# Fitting a helical minibinder to HxsD

The surface our binder covers is a stretch of beta strands and the loops that join them, where charged side chains lie alongside aromatic ones. It belongs to the His-Xaa-Ser system protein HxsD from Kosakonia.

Target sequence: MNYINRISSNPWDYTLYQIIDGGFVLKVIFSEGVYKVDIERYFLFAADEIIKPLDAEYMKVLLESIRCDYARFQSQEITKESVSDWLCYCG

Our starting point is a 92-residue minibinder that faces this surface with its second and third helices.

Starting binder: SEEELDEKVVEAVLEKIADKIEKITSKVVEDYKEKNVDDDILTELSQEVNAELIKKYGDQFKKEGFSEKIMELLFKNMKKIIRKLILKFLNQ

This is the structural model for those sequences.
Amino acid sequence: MNYINRISSNPWDYTLYQIIDGGFVLKVIFSEGVYKVDIERYFLFAADEIIKPLDAEYMKVLLESIRCDYARFQSQEITKESVSDWLCYCG
Amino acid sequence: SEEELDEKVVEAVLEKIADKIEKITSKVVEDYKEKNVDDDILTELSQEVNAELIKKYGDQFKKEGFSEKIMELLFKNMKKIIRKLILKFLNQ
Repeated sequence: MNYINRISSNPWDYTLYQIIDGGFVLKVIFSEGVYKVDIERYFLFAADEIIKPLDAEYMKVLLESIRCDYARFQSQEITKESVSDWLCYCG
Repeated sequence: SEEELDEKVVEAVLEKIADKIEKITSKVVEDYKEKNVDDDILTELSQEVNAELIKKYGDQFKKEGFSEKIMELLFKNMKKIIRKLILKFLNQ
């Protein structure tokens, strides 16, 4: 059972959680279709895969990569339910 | 340019429905005033307002014969307006 903490976010853009004694979970907002509907996707990263988690420009580049090349990150995608179980233990 | 004309069309449409966008957004946000609102709830509020506007105007915009490019630009800008209004109303 993992505990996570929210360590940075931008409304309607992303939320970054740090897993205690672990890596990261990154919630990314996608806008899809003609009506630009918001879709939330969650990605699991190892601790060494996000090297500057509090740097806004670093995160901007990472988010662009995920949005432009979603297929490359698909193997790291996790369900919202998995994250919700973890959030129950965070303060 | 063609891009300038598309933007002017979108601006004109948004001006015509601005009061409705504001009224729908205010109604959706009302139950969340005085509450701690996190980013998950912000996303849900934006989705609800957008869904209401699509329901009210979506078919009308298609009947107007707007191109897919104009439709995308219209909803992109409408979403930006909705997001600004959500934050405005939550801070009142």

Nobody has measured binding here: every structure and outcome is a computer prediction. We compare each candidate with the parent sequence, the best design up to that point. Mutations are always in the binder.

## 1. p.Arg83Pro

We begin with p.Arg83Pro, and predicted affinity falls sharply. Arg83, in helix 3, lies against the target's Trp12 and forms a salt bridge with its Asp38. Proline cannot make that bridge and tends to break helices. Either problem could explain why the candidate has no reliable placement.

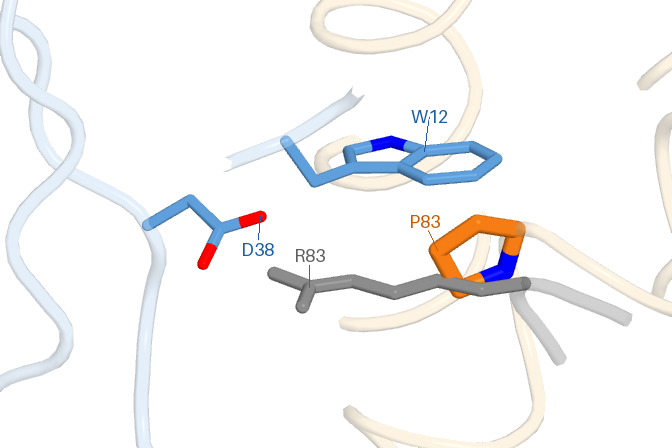
Mutation p.Arg83Pro, overlaid on the parent's pose near target Trp12 and Asp38, with the old side chain gray, the new one orange and target residues blue. Dashes in these pictures mark polar contacts in a single prediction; some don't hold up in repeat predictions, and the text doesn't count them.

## 2. p.Leu42Val

With p.Leu42Val, the modelled interface deteriorates badly. Leu42, in helix 2, rests on the target's Pro11 and Trp12, and its backbone hydrogen-bonds to Trp12. With valine, no dependable pose emerges. Shorter and branched close to the backbone, it probably reaches those rings poorly and suits the helix less.

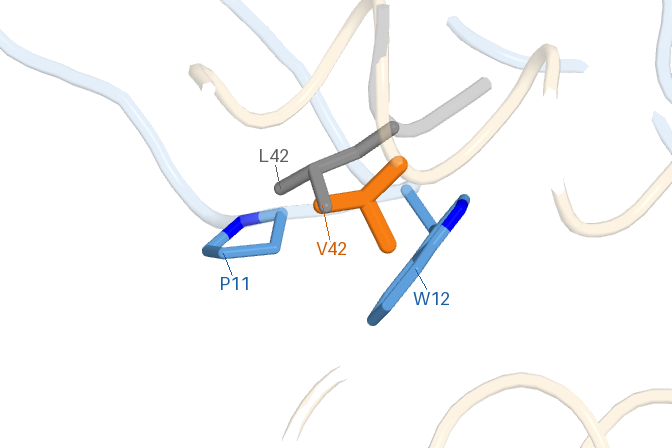
Mutation p.Leu42Val, overlaid on the parent's pose beside target Pro11 and Trp12.

## 3. p.Asp39Glu and p.Glu68Lys

This pair, p.Asp39Glu and p.Glu68Lys, scores far below the parent sequence. Asp39 in helix 2 hydrogen-bonds to the target's Ser9, while Glu68 in helix 3 touches its Val34. One mutation lengthens a side chain and the other reverses a charge. The pose becomes uncertain, and we cannot say which is responsible.

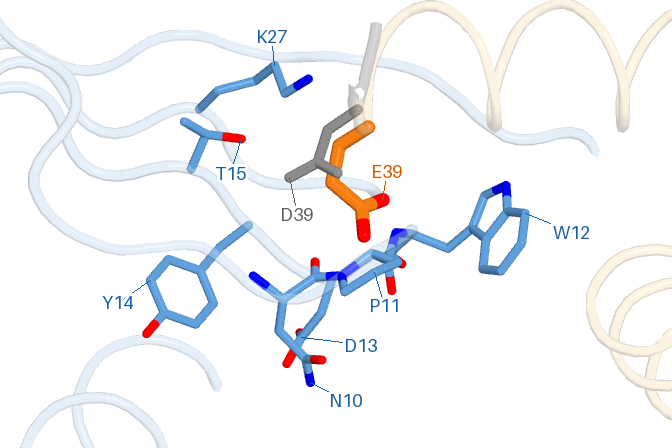
Mutation p.Asp39Glu, overlaid on the parent's pose, with target residues including Pro11, Trp12 and Lys27.

## 4. p.Lys76Leu

Next is p.Lys76Leu, and predicted affinity rises. Old and new side chains alike only graze the target's Lys36 from helix 3, so removing a positive charge near that lysine may be what helps. Elsewhere, binder Asp40 gains a hydrogen bond to target Thr15 and binder Met71 meets target Tyr35, although binder Gln47 and Lys79 lose some packing. We carry Leu76 forward.

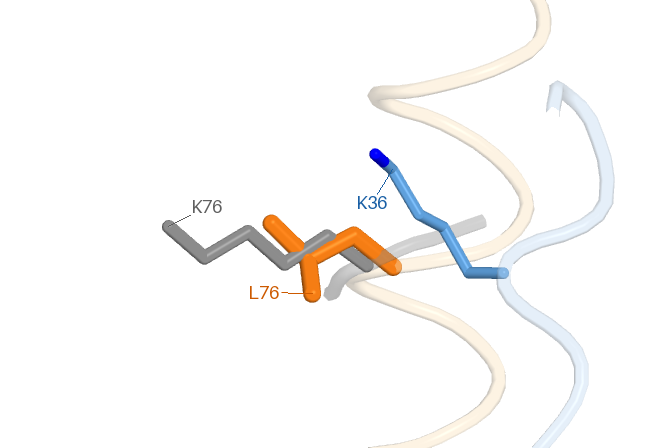
Mutation p.Lys76Leu beside target Lys36.

## 5. p.Thr43Glu

Under p.Thr43Glu, predicted affinity drops steeply. Thr43, in helix 2, sits against the target's Glu40, with target Asp38 nearby. Glutamate brings a longer, negative side chain to an already acidic spot. Repulsion or crowding could account for the lack of a convincing pose.

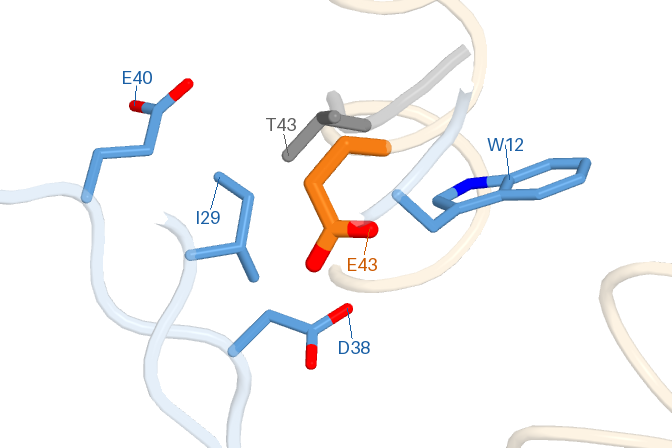
Mutation p.Thr43Glu, overlaid on the parent's pose among target Trp12, Ile29, Asp38 and Glu40.

## 6. p.Phe75Glu

The p.Phe75Glu candidate scores well below its parent. Phe75, in helix 3, lays its ring against the target's Tyr35. Glutamate replaces that broad nonpolar face with a charge that prefers water, which probably explains why the binder no longer docks convincingly.

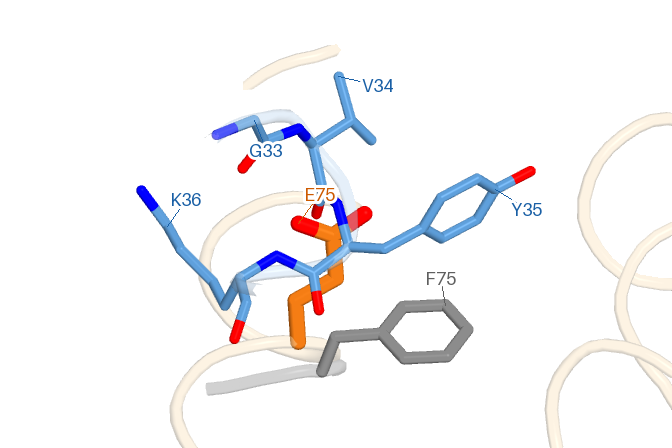
Mutation p.Phe75Glu, overlaid on the parent's pose by target Gly33 to Lys36.

## 7. p.Val10Ala and p.Thr43Glu

Combine p.Val10Ala with p.Thr43Glu, and the modelled interface deteriorates severely. Val10, in helix 1, has no lasting contact with the target, whereas position 43 again brings an acid up to target Glu40. That glutamate alone was enough to unsettle the pose, so we learn only that alanine does not rescue it.

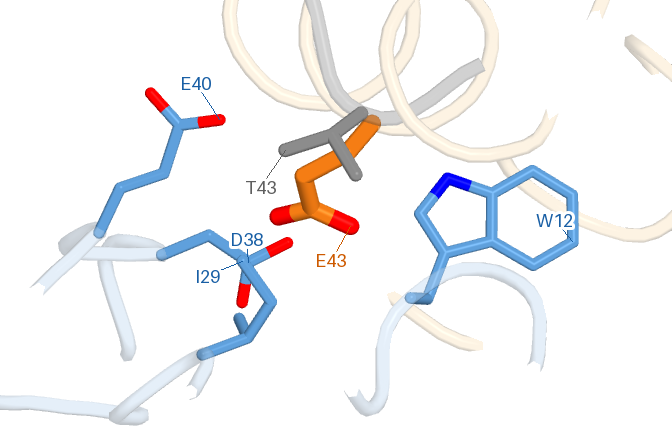
Mutation p.Thr43Glu, overlaid on the parent's pose near target Trp12, Ile29, Asp38 and Glu40.

## 8. p.Glu44Lys

With p.Glu44Lys, predicted affinity holds about level. Neither side chain at this helix 2 position engages the target, which may be why a charge reversal is tolerated. Binder Asp39 and Asp40 lose a little contact with target Ser9 and Thr15. The parent sequence stays.

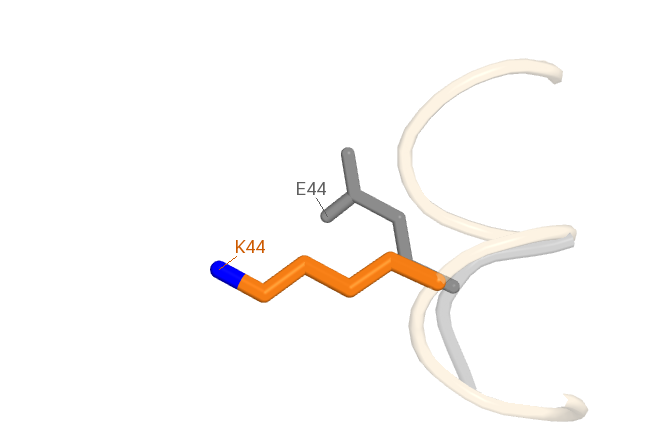
Mutation p.Glu44Lys, with no target residue close enough to draw.

## 9. p.Lys8Ala and p.Leu42Lys

Here we have p.Lys8Ala with p.Leu42Lys, and the modelled interface improves. Position 8, in helix 1, stays clear of the target. Lys42 keeps leucine's contacts with target Pro11 and Trp12, presumably because its long hydrocarbon stem can reach where valine's short branches cannot.

Next door, binder Thr43 leaves target Glu40, settles against Ile29 and hydrogen-bonds to the backbone of Trp12, while binder Ser46 loses its hydrogen bond to that tryptophan. We cannot divide the credit, and both mutations join the parent sequence.

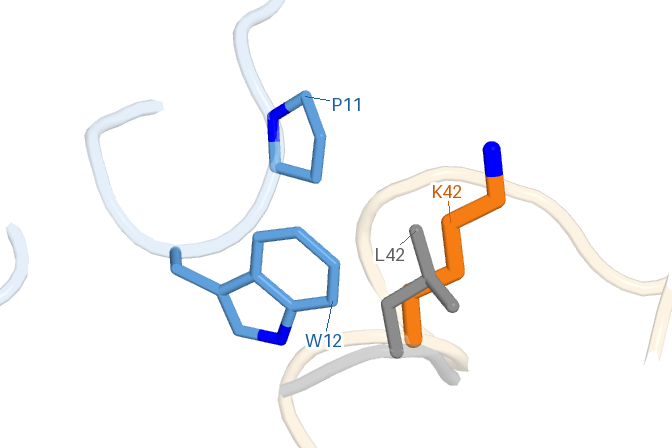
Mutation p.Leu42Lys against target Pro11 and Trp12.

## 10. p.Glu72Phe

Predicted affinity falls with p.Glu72Phe. Glu72, in helix 3, touches the target's Val34 and Lys36 and makes a salt bridge with the lysine. Phenylalanine still touches Lys36, but the bridge and the Val34 contact go, and binder Met71 also leaves Val34. Extra nonpolar surface seems a poor trade for the charge pair.

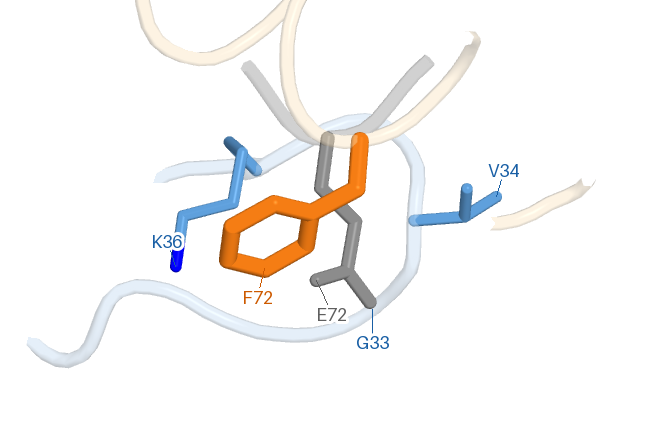
Mutation p.Glu72Phe near target Gly33, Val34 and Lys36.

## 11. p.Asp38Arg

For p.Asp38Arg, the modelled interface deteriorates greatly. This is the binder's own Asp38, in the loop before helix 2, and in the current parent it forms a salt bridge with target Arg6. Arginine makes no stable target contact, as we might expect when positive faces positive. Neighbouring Asp39 also loses its hold on target Ser9 and Pro11.

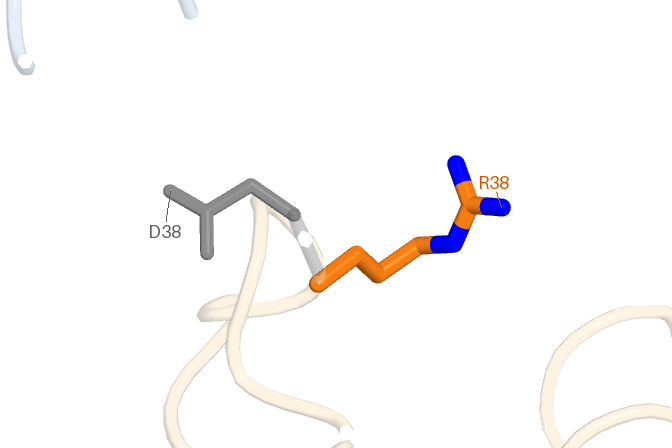
Mutation p.Asp38Arg, with the old binder overlaid on the new pose and no target residue close enough to draw.

## 12. p.Asn50His

The p.Asn50His candidate scores above the parent sequence. Asn50, in helix 2, hydrogen-bonded to the backbone of target Tyr35 in the starting design, but in this parent it only brushes Tyr35, Lys36 and Val37. Histidine restores the bond, perhaps through its slightly longer reach.

Binder Gln47 also gains a hydrogen bond to target Glu40, although some polar contacts disappear, including the bridge from binder Arg83 to target Asp38. We keep His50.

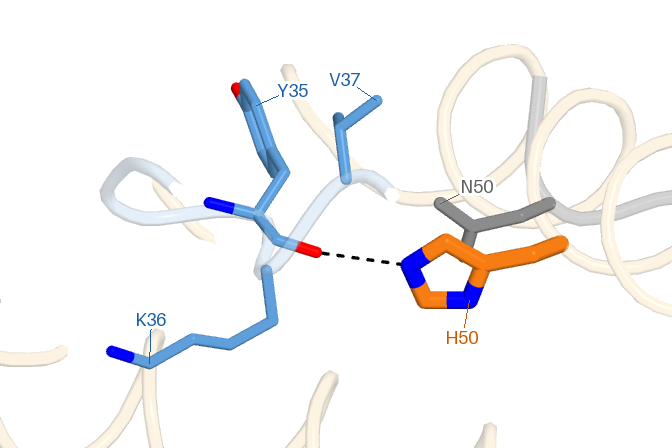
Mutation p.Asn50His beside target Tyr35, Lys36 and Val37.

## 13. p.Leu76Gln

After p.Leu76Gln, predicted affinity is essentially unchanged. Like leucine, glutamine only skims target Lys36, and it also brushes Ser31. Since a polar residue does as well, the earlier gain here probably came from losing lysine's charge rather than from hydrophobic packing. Leu76 remains.

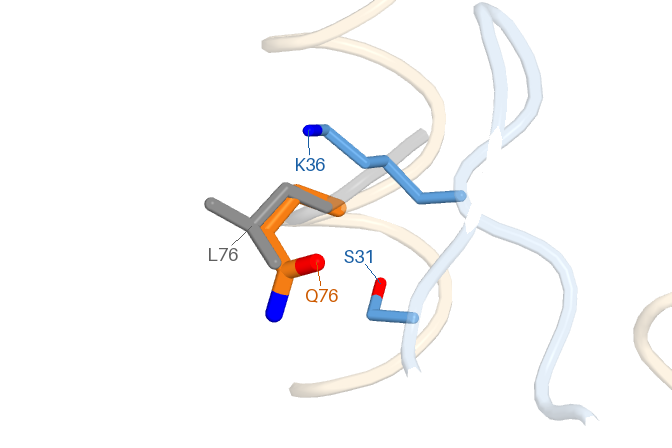
Mutation p.Leu76Gln near target Ser31 and Lys36.

## 14. p.Asp38Lys

With p.Asp38Lys, predicted affinity falls a long way. The salt bridge to target Arg6 goes, and lysine finds no replacement partner. Binder Asp40 loses its own bridge to Arg6, and Asp39 loosens from target Ser9 and Pro11. Both positive residues tried here disturb the neighbouring contacts, suggesting that the acid anchors this end of the helix.

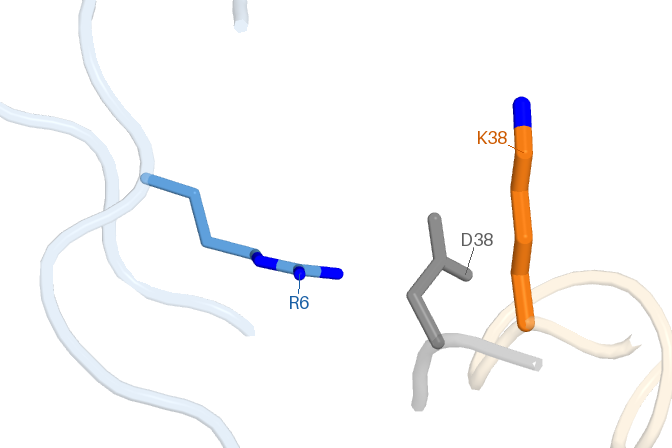
Mutation p.Asp38Lys with target Arg6.

## 15. p.Asp40Glu and p.Glu68Pro

Together, p.Asp40Glu and p.Glu68Pro score on a par with the parent. Binder Asp40, in helix 2, forms salt bridges with target Arg6 and Lys27 and hydrogen bonds with Thr15 and Tyr17. Glutamate retains only the Lys27 and Thr15 links, while Pro68 hardly reaches target Val34. These thinner contacts do not explain the level result, and we adopt neither mutation.

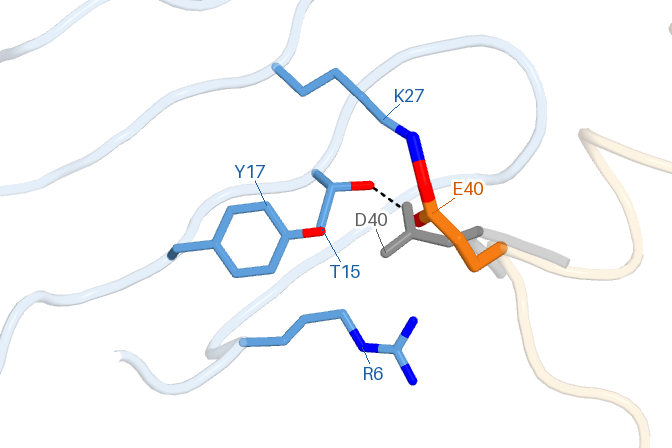
Mutation p.Asp40Glu among target Arg6, Thr15, Tyr17 and Lys27.

## 16. p.Thr43Ser

The modelled interface fares much the same with p.Thr43Ser. Serine keeps the hydrogen bond to the backbone of target Trp12 but, lacking threonine's methyl group, gives up packing against Trp12 and Ile29. A small, neutral side chain with a hydroxyl appears sufficient. The parent keeps Thr43.

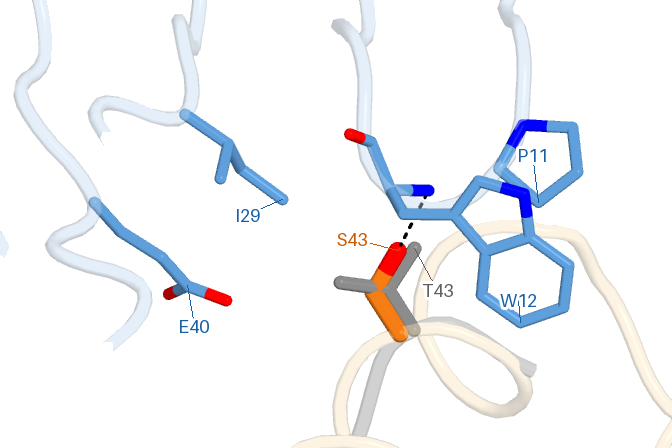
Mutation p.Thr43Ser near target Pro11, Trp12, Ile29 and Glu40.

## 17. p.Glu68Asp

With p.Glu68Asp, predicted affinity scarcely moves. The shorter acid still touches target Val34, so length seems to matter little here. Binder Lys62 loses its hydrogen bond to target Tyr35 without evident cost. Glu68 stays.

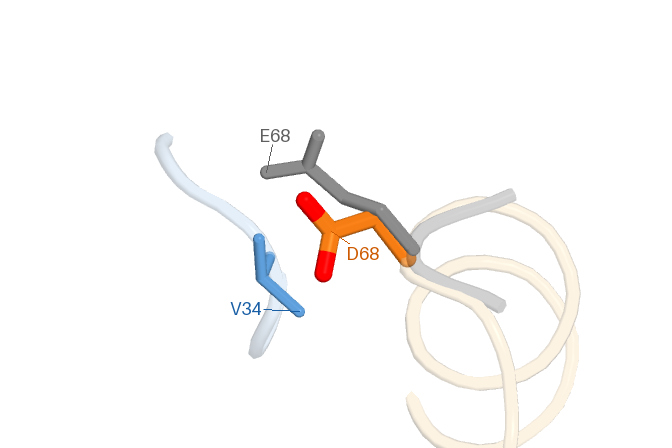
Mutation p.Glu68Asp beside target Val34.

## What this target asks of a binder

The best design is candidate 12, carrying p.Lys8Ala, p.Leu42Lys, p.Asn50His and p.Lys76Leu. It scores far above the starting design, and its interface is predicted with confidence.

Final binder: SEEELDEAVVEAVLEKIADKIEKITSKVVEDYKEKNVDDDIKTELSQEVHAELIKKYGDQFKKEGFSEKIMELLFLNMKKIIRKLILKFLNQ

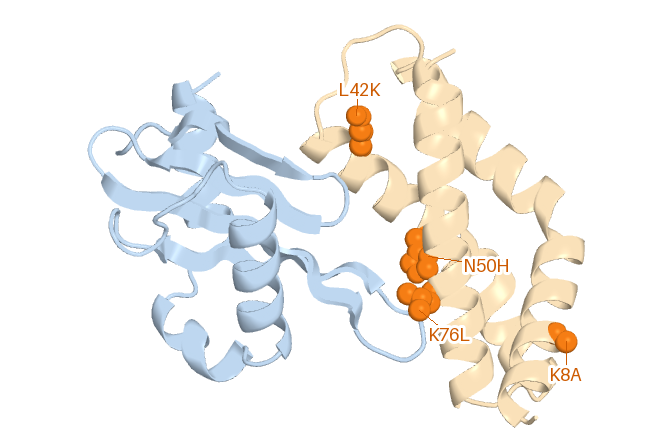
The whole final complex, with the target pale blue, the binder pale orange and side chains that differ from the start as orange spheres.

The predictions favor acids at the start of helix 2. Binder Asp38 pairs with target Arg6, and Asp39 and Asp40 extend the network to target Ser9, Thr15, Tyr17 and Lys27. Around the target's Trp12, they favor a side chain with reach at binder position 42 and a small hydroxyl-bearing one at 43, with Arg83, Ile86 and Leu87 adding cover from helix 3.

At the target's Val34 to Lys36 loop, the preferred binder has Phe75 against Tyr35, His50 bonding to its backbone, Glu72 paired with Lys36 and an uncharged residue at 76. Binder Lys79 links target Ser31, Lys36 and Asp38, though it was never varied.

Binder position 44 tolerates a charge reversal, and 68 a shorter acid. The modelled results argue against a positive charge at 38, valine at 42, glutamate at 43 or 75, phenylalanine at 72 and proline at 83.